Student: The target is a helix-turn-helix DNA binding domain protein from Caudoviricetes: MTVREKRIPLSPRLALDQFKEVWGDGYLLGDIATKLTCIEFEAMADLLLAIGVDERTIEAFEDDHSEGDDCGDMHCRCGDTDCIEERTKA

The starting binder is a nanobody, numbered sequentially along its chain: DVQLQASGGGSVQAGGSLRLSCVASQNISSFKSIGWYRQVPGSQRERVALIEYGIIIYAGSVEGRFTISRDNAKNSIYLQMNNLKPEDSAVYYCRARDGNKYWGQGTQVTVSS

Predicted complex (target, then binder):
């Protein structure tokens, strides 16, 4: 008797559907938001948008992510003038 | 427990050069992001130069004058600072990320006119 069974993956189409249903969740996204670098956040946010996750969910994810950024990082939201200039030039 | 040790700071006249070093207690290739921030008293730390997923990012104020590099064999990153200006005076910190942030102790850079 095998203690651990082999994982059976979904078809690509069903896998995307399940990812959207599971990861289009504000609680789950909020749990990881501040742990992501800016490049990781952008990749996840773009994928979530592309597969049809609601934009308000993605906006909340960005809001949560921004709390983990330091001055000069893309998603920092502090009012320091030099930081604003740096993050708005891209 | 991740430790980062920054060194190479000092005093230099405007137009001079300095090279900062940061040595990590673990393999630096394991970090998603690693680089340099600086802080002037009374201000927040701000990004100077960063290597993130192989992409090098500079603050606009230092681009063309500063060069970040790394040596995985020595678990080190470097910041070559050329054509230094008084406004570059600050405490320079190295930072690494693997989901968490790790900060080194700072090294003071003072540029006199």
């Amino acid at each position: 008797m095998t203690v651990r069974e082999k994982r059976i993956p979904l078809s690509p189409r069903l896998a995307l559907d399940q990812f959207k249903e599971v990861w289009g969740d504000g609680y789950l996204l909020g749990d990881i938001a501040t742990k992501l670098t800016c490049i990781e956040f952008e990749a996840m946010a773009d994928l979530l948008l592309a597969i049809g996750v609601d934009e308000r969910t993605i906006e909340a994810f960005e809001d949560d992510h921004s709390e983990g950024d330091d001055c000069g990082d893309m998603h920092c939201r502090c009012g320091d003038t030099d930081c604003i200039e740096e993050r708005t030039k891209a | 427990d991740v430790q980062l040790q920054a060194s190479g700071g000092g005093s230099v006249q405007a137009g001079g050069s300095l090279r900062l070093s940061c040595v990590a207690s673990q393999n630096i290739s394991s970090f998603k992001s690693i680089g340099w921030y600086r802080q002037v008293p009374g201000s927040q730390r701000e990004r100077v130069a960063l290597i993130e997923y192989g992409i090098i990012i500079y603050a606009g104020s230092v681009e063309g004058r500063f060069t970040i590099s790394r040596d995985n064999a020595k678990n080190s990153i470097y910041l070559q600072m050329n054509n230094l200006k008084p406004e570059d005076s600050a405490v320079y910190y190295c930072r690494a990320r693997d989901g968490n942030k790790y900060w080194g102790q700072g090294t003071q850079v003072t540029v006199s006119s």

How does it sit on the target?

Tutor: It has no reliable predicted placement. Every structure and binding effect we discuss is computed rather than measured.

Student: The first trial changes binder Ser33 to Tyr in CDR1, with no known contacts to go on. Tighter, looser or the same?

Tutor: Looser, by prediction. Neither version has a dependable pose, so contacts cannot explain it. Ser33 stays.

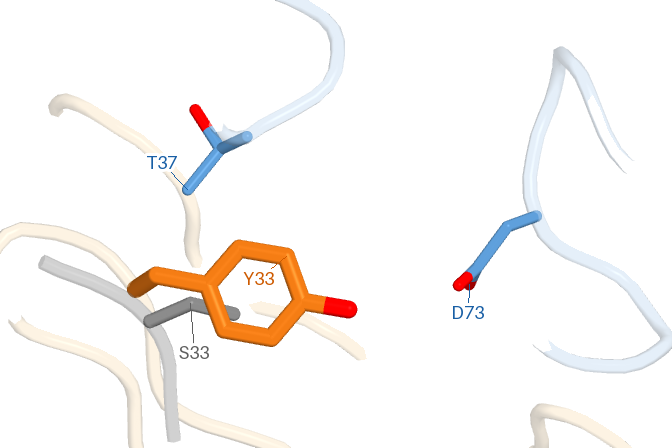
Ser33 to Tyr, with the old side chain gray, the new one orange, and target Thr37 and Asp73 blue. In every panel, a dashed line is a polar contact in that particular model; the discussion ignores those that don't recur across predictions.

Student: Say we change Arg97 to Lys in CDR3, its partners also unknown. Gain, loss or no real change?

Tutor: No real change in predicted binding. The charge is preserved, the placement remains uncertain, and Arg97 stays.

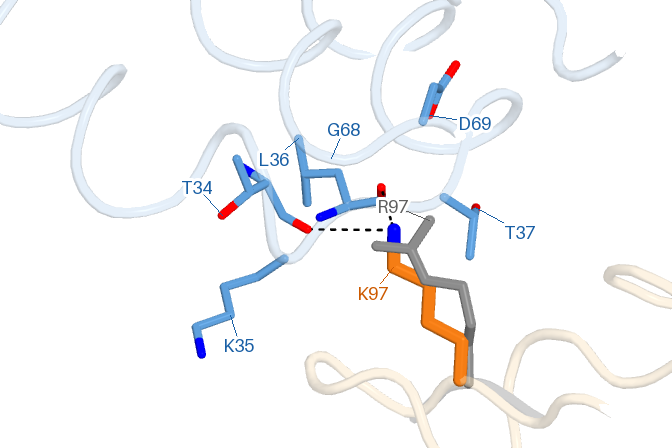
Arg97 to Lys, with target Thr34, Lys35, Leu36 and Thr37.

Student: How does Tyr53 to Arg, in the still unplaced CDR2, affect the favourability of binding?

Tutor: It is predicted to go down, so Tyr53 stays. There is still no trustworthy interface to show why.

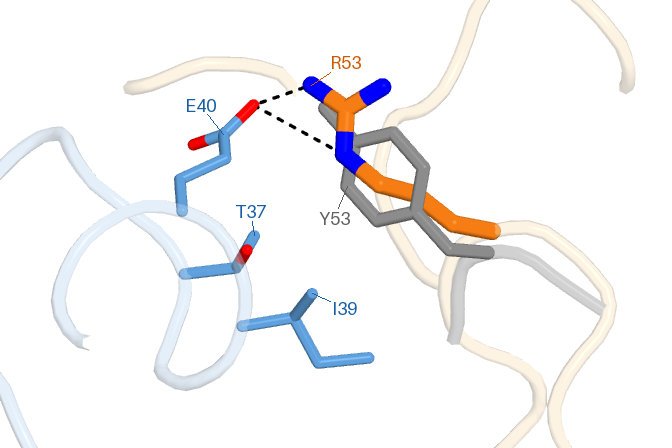
Tyr53 to Arg, with target Thr37, Ile39 and Glu40.

Student: Does Gly99 to Arg, at a CDR3 position without established contacts, weaken or strengthen the grip?

Tutor: It strengthens the predicted grip, making this the best design so far. The binder now takes a defined pose, where Arg99 forms a salt bridge with target Glu40 and a hydrogen bond to the backbone of target Lys35. The long, positive side chain probably supplies an anchor that glycine cannot.

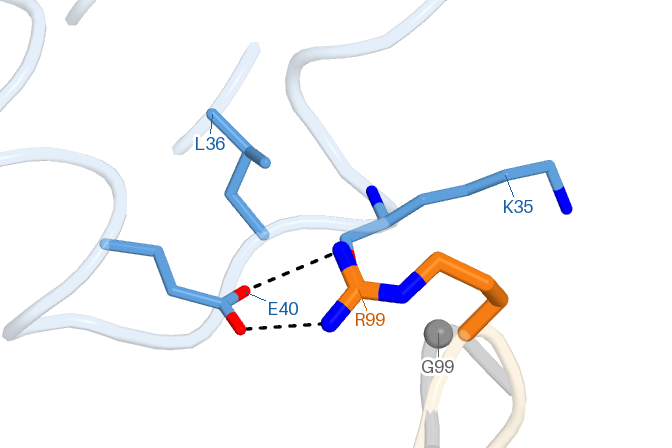
Gly99 to Arg, with target Lys35, Leu36 and Glu40.

Student: In that design, CDR2's Glu52 hydrogen-bonds to target Thr37 and the backbone of Cys38 and Ile39, and rests against Thr37 and Ile39. Your verdict on Glu52 to Gly?

Tutor: Far looser in the prediction, with no settled pose. Glycine removes the carboxylate, whose hydrogen bonds likely hold this loop on the target. Glu52 stays.

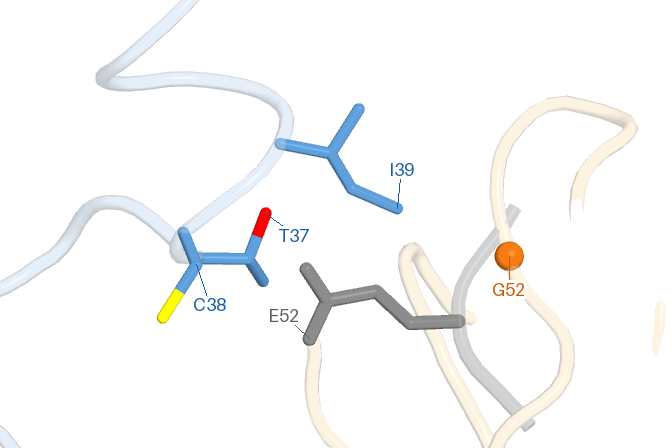
Glu52 to Gly, with target Thr37, Cys38 and Ile39.

Student: CDR3's Lys101 pairs with target Asp70 and hydrogen-bonds to the backbone of Gly68. Is Lys101 to Tyr a gain or a loss?

Tutor: A predicted loss, and the placement becomes uncertain. Tyrosine cannot form the salt bridge, which suggests the charge matters. Lys101 is retained.

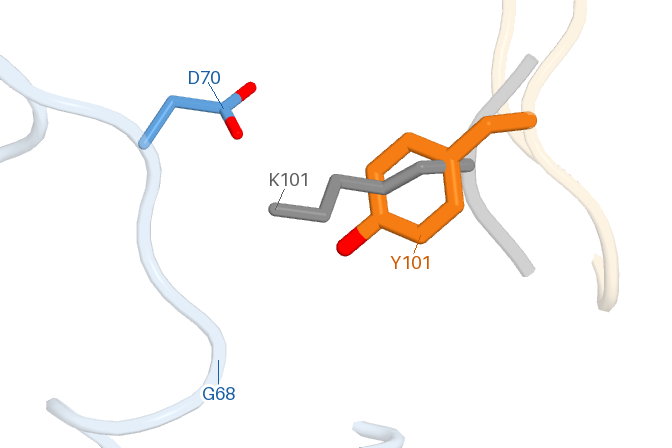
Lys101 to Tyr, with target Gly68 and Asp70.

Student: Back at the binder residue holding target Thr37 through Ile39, what does Glu52 to Arg do to favourability?

Tutor: Computed favourability falls sharply, and the mutation is dropped. No clear pose remains. Arginine is bulkier and donates hydrogen bonds, whereas this site appears to need an acceptor.

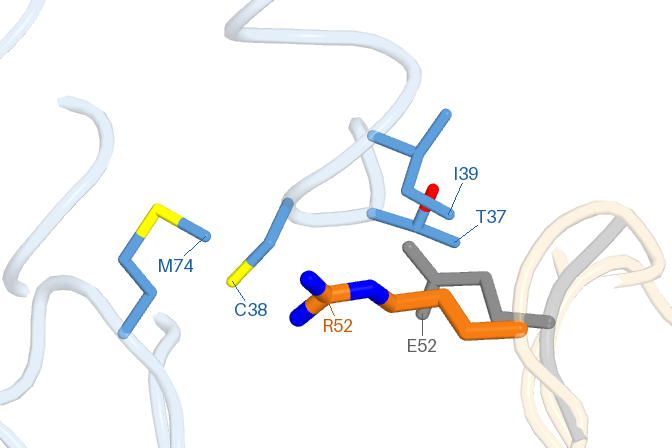
Glu52 to Arg, laid onto the earlier design's pose, with target Thr37, Cys38, Ile39 and Met74.

Student: Binder Arg97 now lies against target Thr37 and hydrogen-bonds to the backbone of Thr34. Does Arg97 to Pro strengthen or weaken the grip?

Tutor: It greatly weakens the modelled grip, so Arg97 stays. The binder loses its defined position, plausibly because proline cannot donate that bond and also constrains the loop.

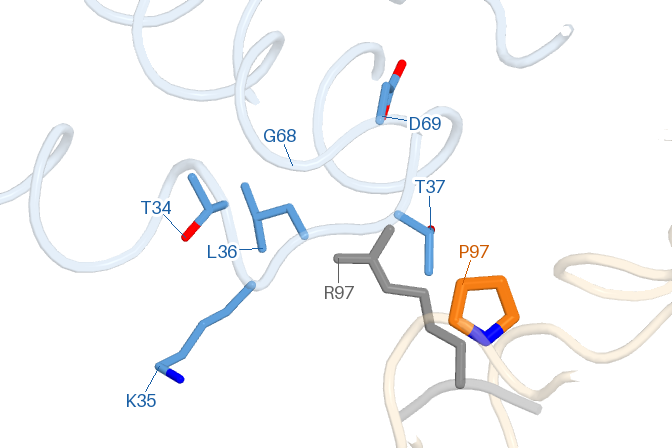
Arg97 to Pro, laid onto the earlier design's pose, with target Thr34, Lys35, Leu36 and Thr37.

Student: Binder Tyr53 now presses against target Ile39 and Glu40, hydrogen-bonding to the latter. Tyr53 to Asp: tighter, looser or the same?

Tutor: Predicted to be far looser, with no reliable placement, so it is set aside. Losing the ring likely costs packing, and aspartate may repel target Glu40.

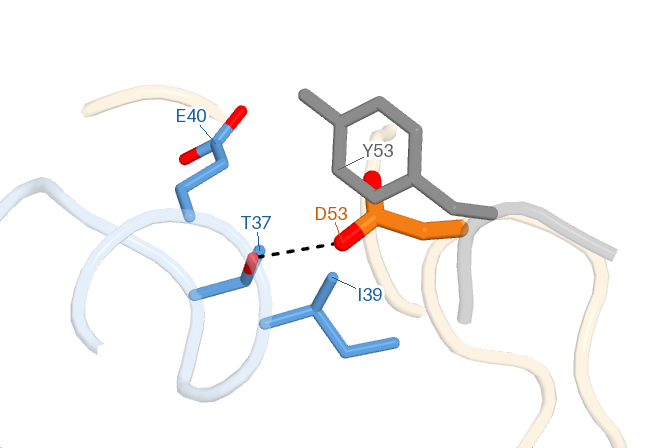
Tyr53 to Asp, with target Thr37, Ile39 and Glu40.

Student: CDR3's Asp98 only grazes target Lys35. Suppose we change Asp98 to Arg: gain, loss or neither?

Tutor: A loss in predicted binding, leaving the pose uncertain. So faint a contact does not explain the result. Asp98 stays.

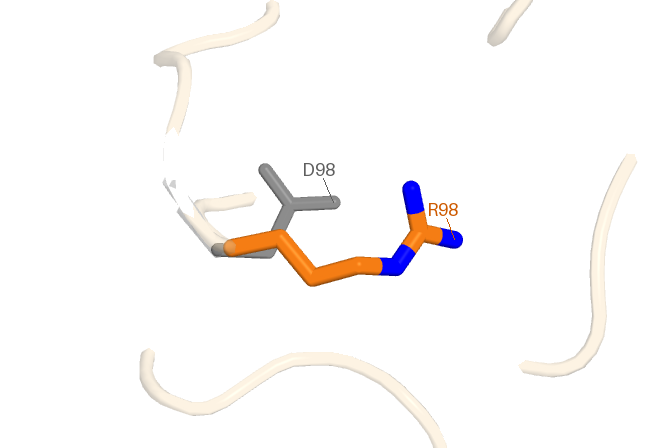
Asp98 to Arg, with no target residue close enough to be drawn.

Student: Binder Ser33 now just brushes target Thr37. How does favourability respond to Ser33 to Leu?

Tutor: It drops steeply in the prediction, and no stable placement emerges. Since tyrosine also fares worse, there may be room only for a small residue. Serine is kept.

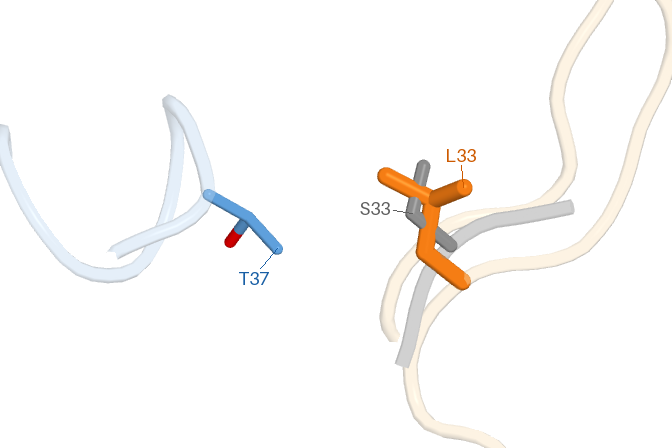
Ser33 to Leu, with target Thr37.

Student: Two CDR2 mutations come together, Tyr53 to Trp and Ile57 to Arg. Tyr53 contacts target Ile39 and Glu40, while Ile57 has no consistent partner. Weaker or stronger grip?

Tutor: Stronger, as modelled, and both enter the best design so far. Trp53 keeps the packing and the hydrogen bond to target Glu40, while Arg57 lightly meets target Met74. Binder Glu52 loses its hydrogen bond to target Thr37. A broader ring or added positive charge could help, but neither mutation can be credited alone.

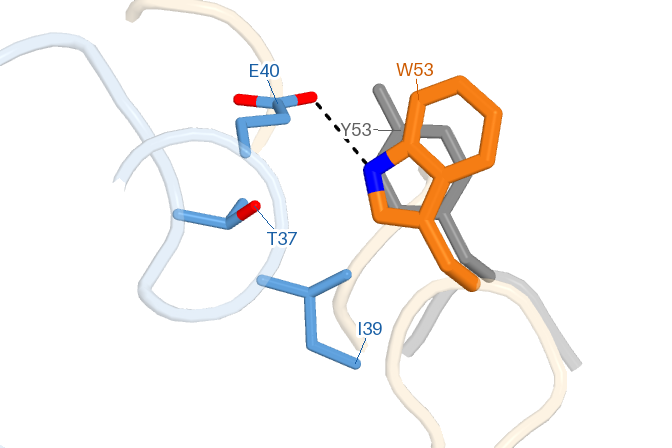
Tyr53 to Trp, with target Thr37, Ile39 and Glu40.

Student: Binder Glu52 still rests on target Thr37 and Ile39 and bonds to the backbone of Cys38 and Ile39. What is the verdict on Glu52 to Asp?

Tutor: Tighter by prediction, and it is carried forward. Asp52 keeps both backbone bonds and the packing against target Ile39, and restores the hydrogen bond to target Thr37. The shorter side chain seems to position the same carboxylate better.

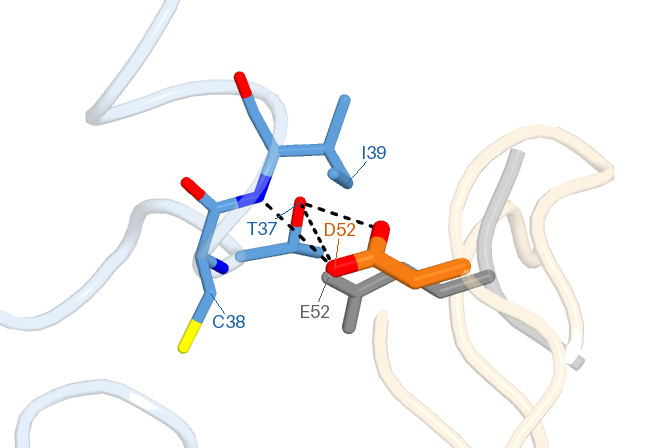
Glu52 to Asp, with target Thr37, Cys38 and Ile39.

Student: Say we combine Tyr58 to Asp in CDR2 with Arg95 to Gly in CDR3. Tyr58 skims target Glu86, and Arg95 forms salt bridges with target Asp70 and Asp73. Gain or loss?

Tutor: A large predicted loss, so neither is kept. The pose is no longer dependable. Removing two salt bridges is a plausible cause, but so is putting an acid near target Glu86, and this trial cannot separate them.

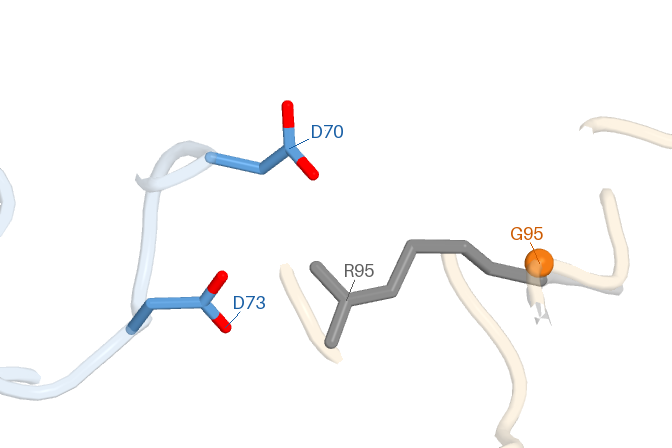
Arg95 to Gly, laid onto the earlier design's pose, with target Asp70 and Asp73.

Student: CDR2's Ala59 makes only glancing contact with target Glu86 and Lys89. How does Ala59 to Arg affect favourability?

Tutor: Computed favourability goes up, giving a new best design so far. Arg59 forms a salt bridge with target Asp82 and lies against Glu86, while binder Arg57 gains a hydrogen bond to that glutamate's backbone. Arginine probably helps by reaching an acidic patch that alanine hardly engages.

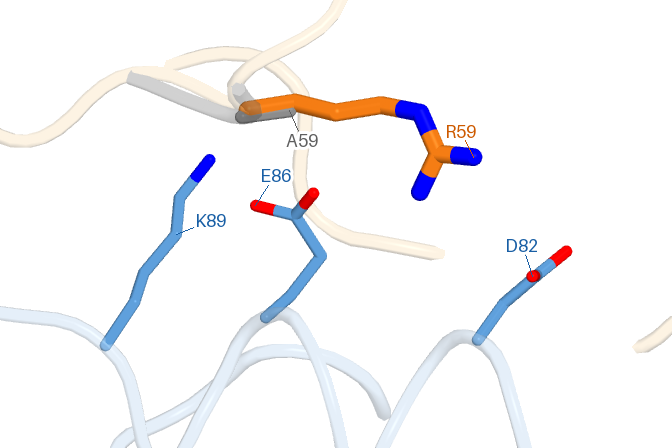
Ala59 to Arg, with target Asp82, Glu86 and Lys89.

Student: Binder Arg99 holds target Glu40 and the backbone of Lys35. Does Arg99 to Asp weaken or strengthen the grip?

Tutor: It weakens the expected grip, so Arg99 stays. Asp99 merely rests against target Lys35. Binder Lys32 takes over the salt bridge to target Glu40, packing against it and Thr37. Meanwhile, binder Ser33 loses its packing on target Thr37, and binder Arg57 and Arg59 lose their hold on target Glu86. The substitute bridge apparently cannot make up for these losses.

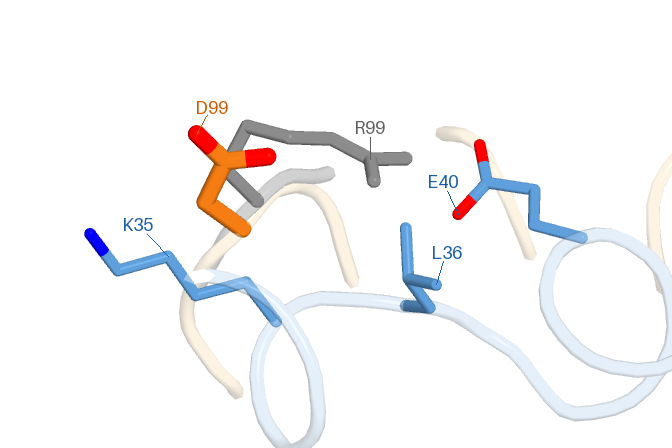
Arg99 to Asp, with target Lys35, Leu36 and Glu40.

Student: Which design is best overall?

Tutor: The one combining Glu52 to Asp, Tyr53 to Trp, Ile57 to Arg, Ala59 to Arg and Gly99 to Arg. It is predicted to bind far better than the start, with a confidently modelled interface.

Its sequence is: DVQLQASGGGSVQAGGSLRLSCVASQNISSFKSIGWYRQVPGSQRERVALIDWGIIRYRGSVEGRFTISRDNAKNSIYLQMNNLKPEDSAVYYCRARDRNKYWGQGTQVTVSS

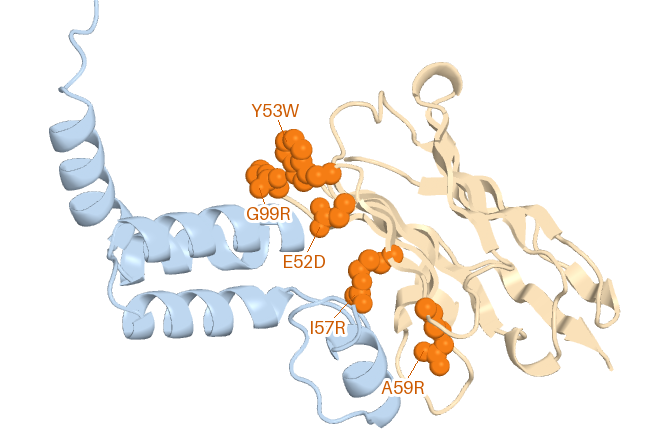
The whole final complex, with the target pale blue, the binder pale orange, and side chains that differ from the start as orange spheres.

Student: What does this target want from a binder?

Tutor: The predictions favour positive side chains placed where they reach the target's acids: binder Arg95 at target Asp70 and Asp73, Lys101 at target Asp70, Arg99 at target Glu40, and Arg59 at target Asp82. Binder Arg57 and Arg97 add hydrogen bonds to the target's backbone. The framework contributes too, with Tyr37 and Trp103 against target Asp70 and Arg47 paired with target Glu86, though no trial tests them.

Around target Thr37 to Glu40, they favour a carboxylate at binder position 52, preferably aspartate, an aromatic ring that can donate a hydrogen bond at 53, and a small residue at 33. They argue against bulk at 33, proline at 97, acids at 53 or 99, and tyrosine in place of lysine at 101. Nor do they favour positive charge everywhere, since arginine at 52, 53 or 98 weakens predicted binding.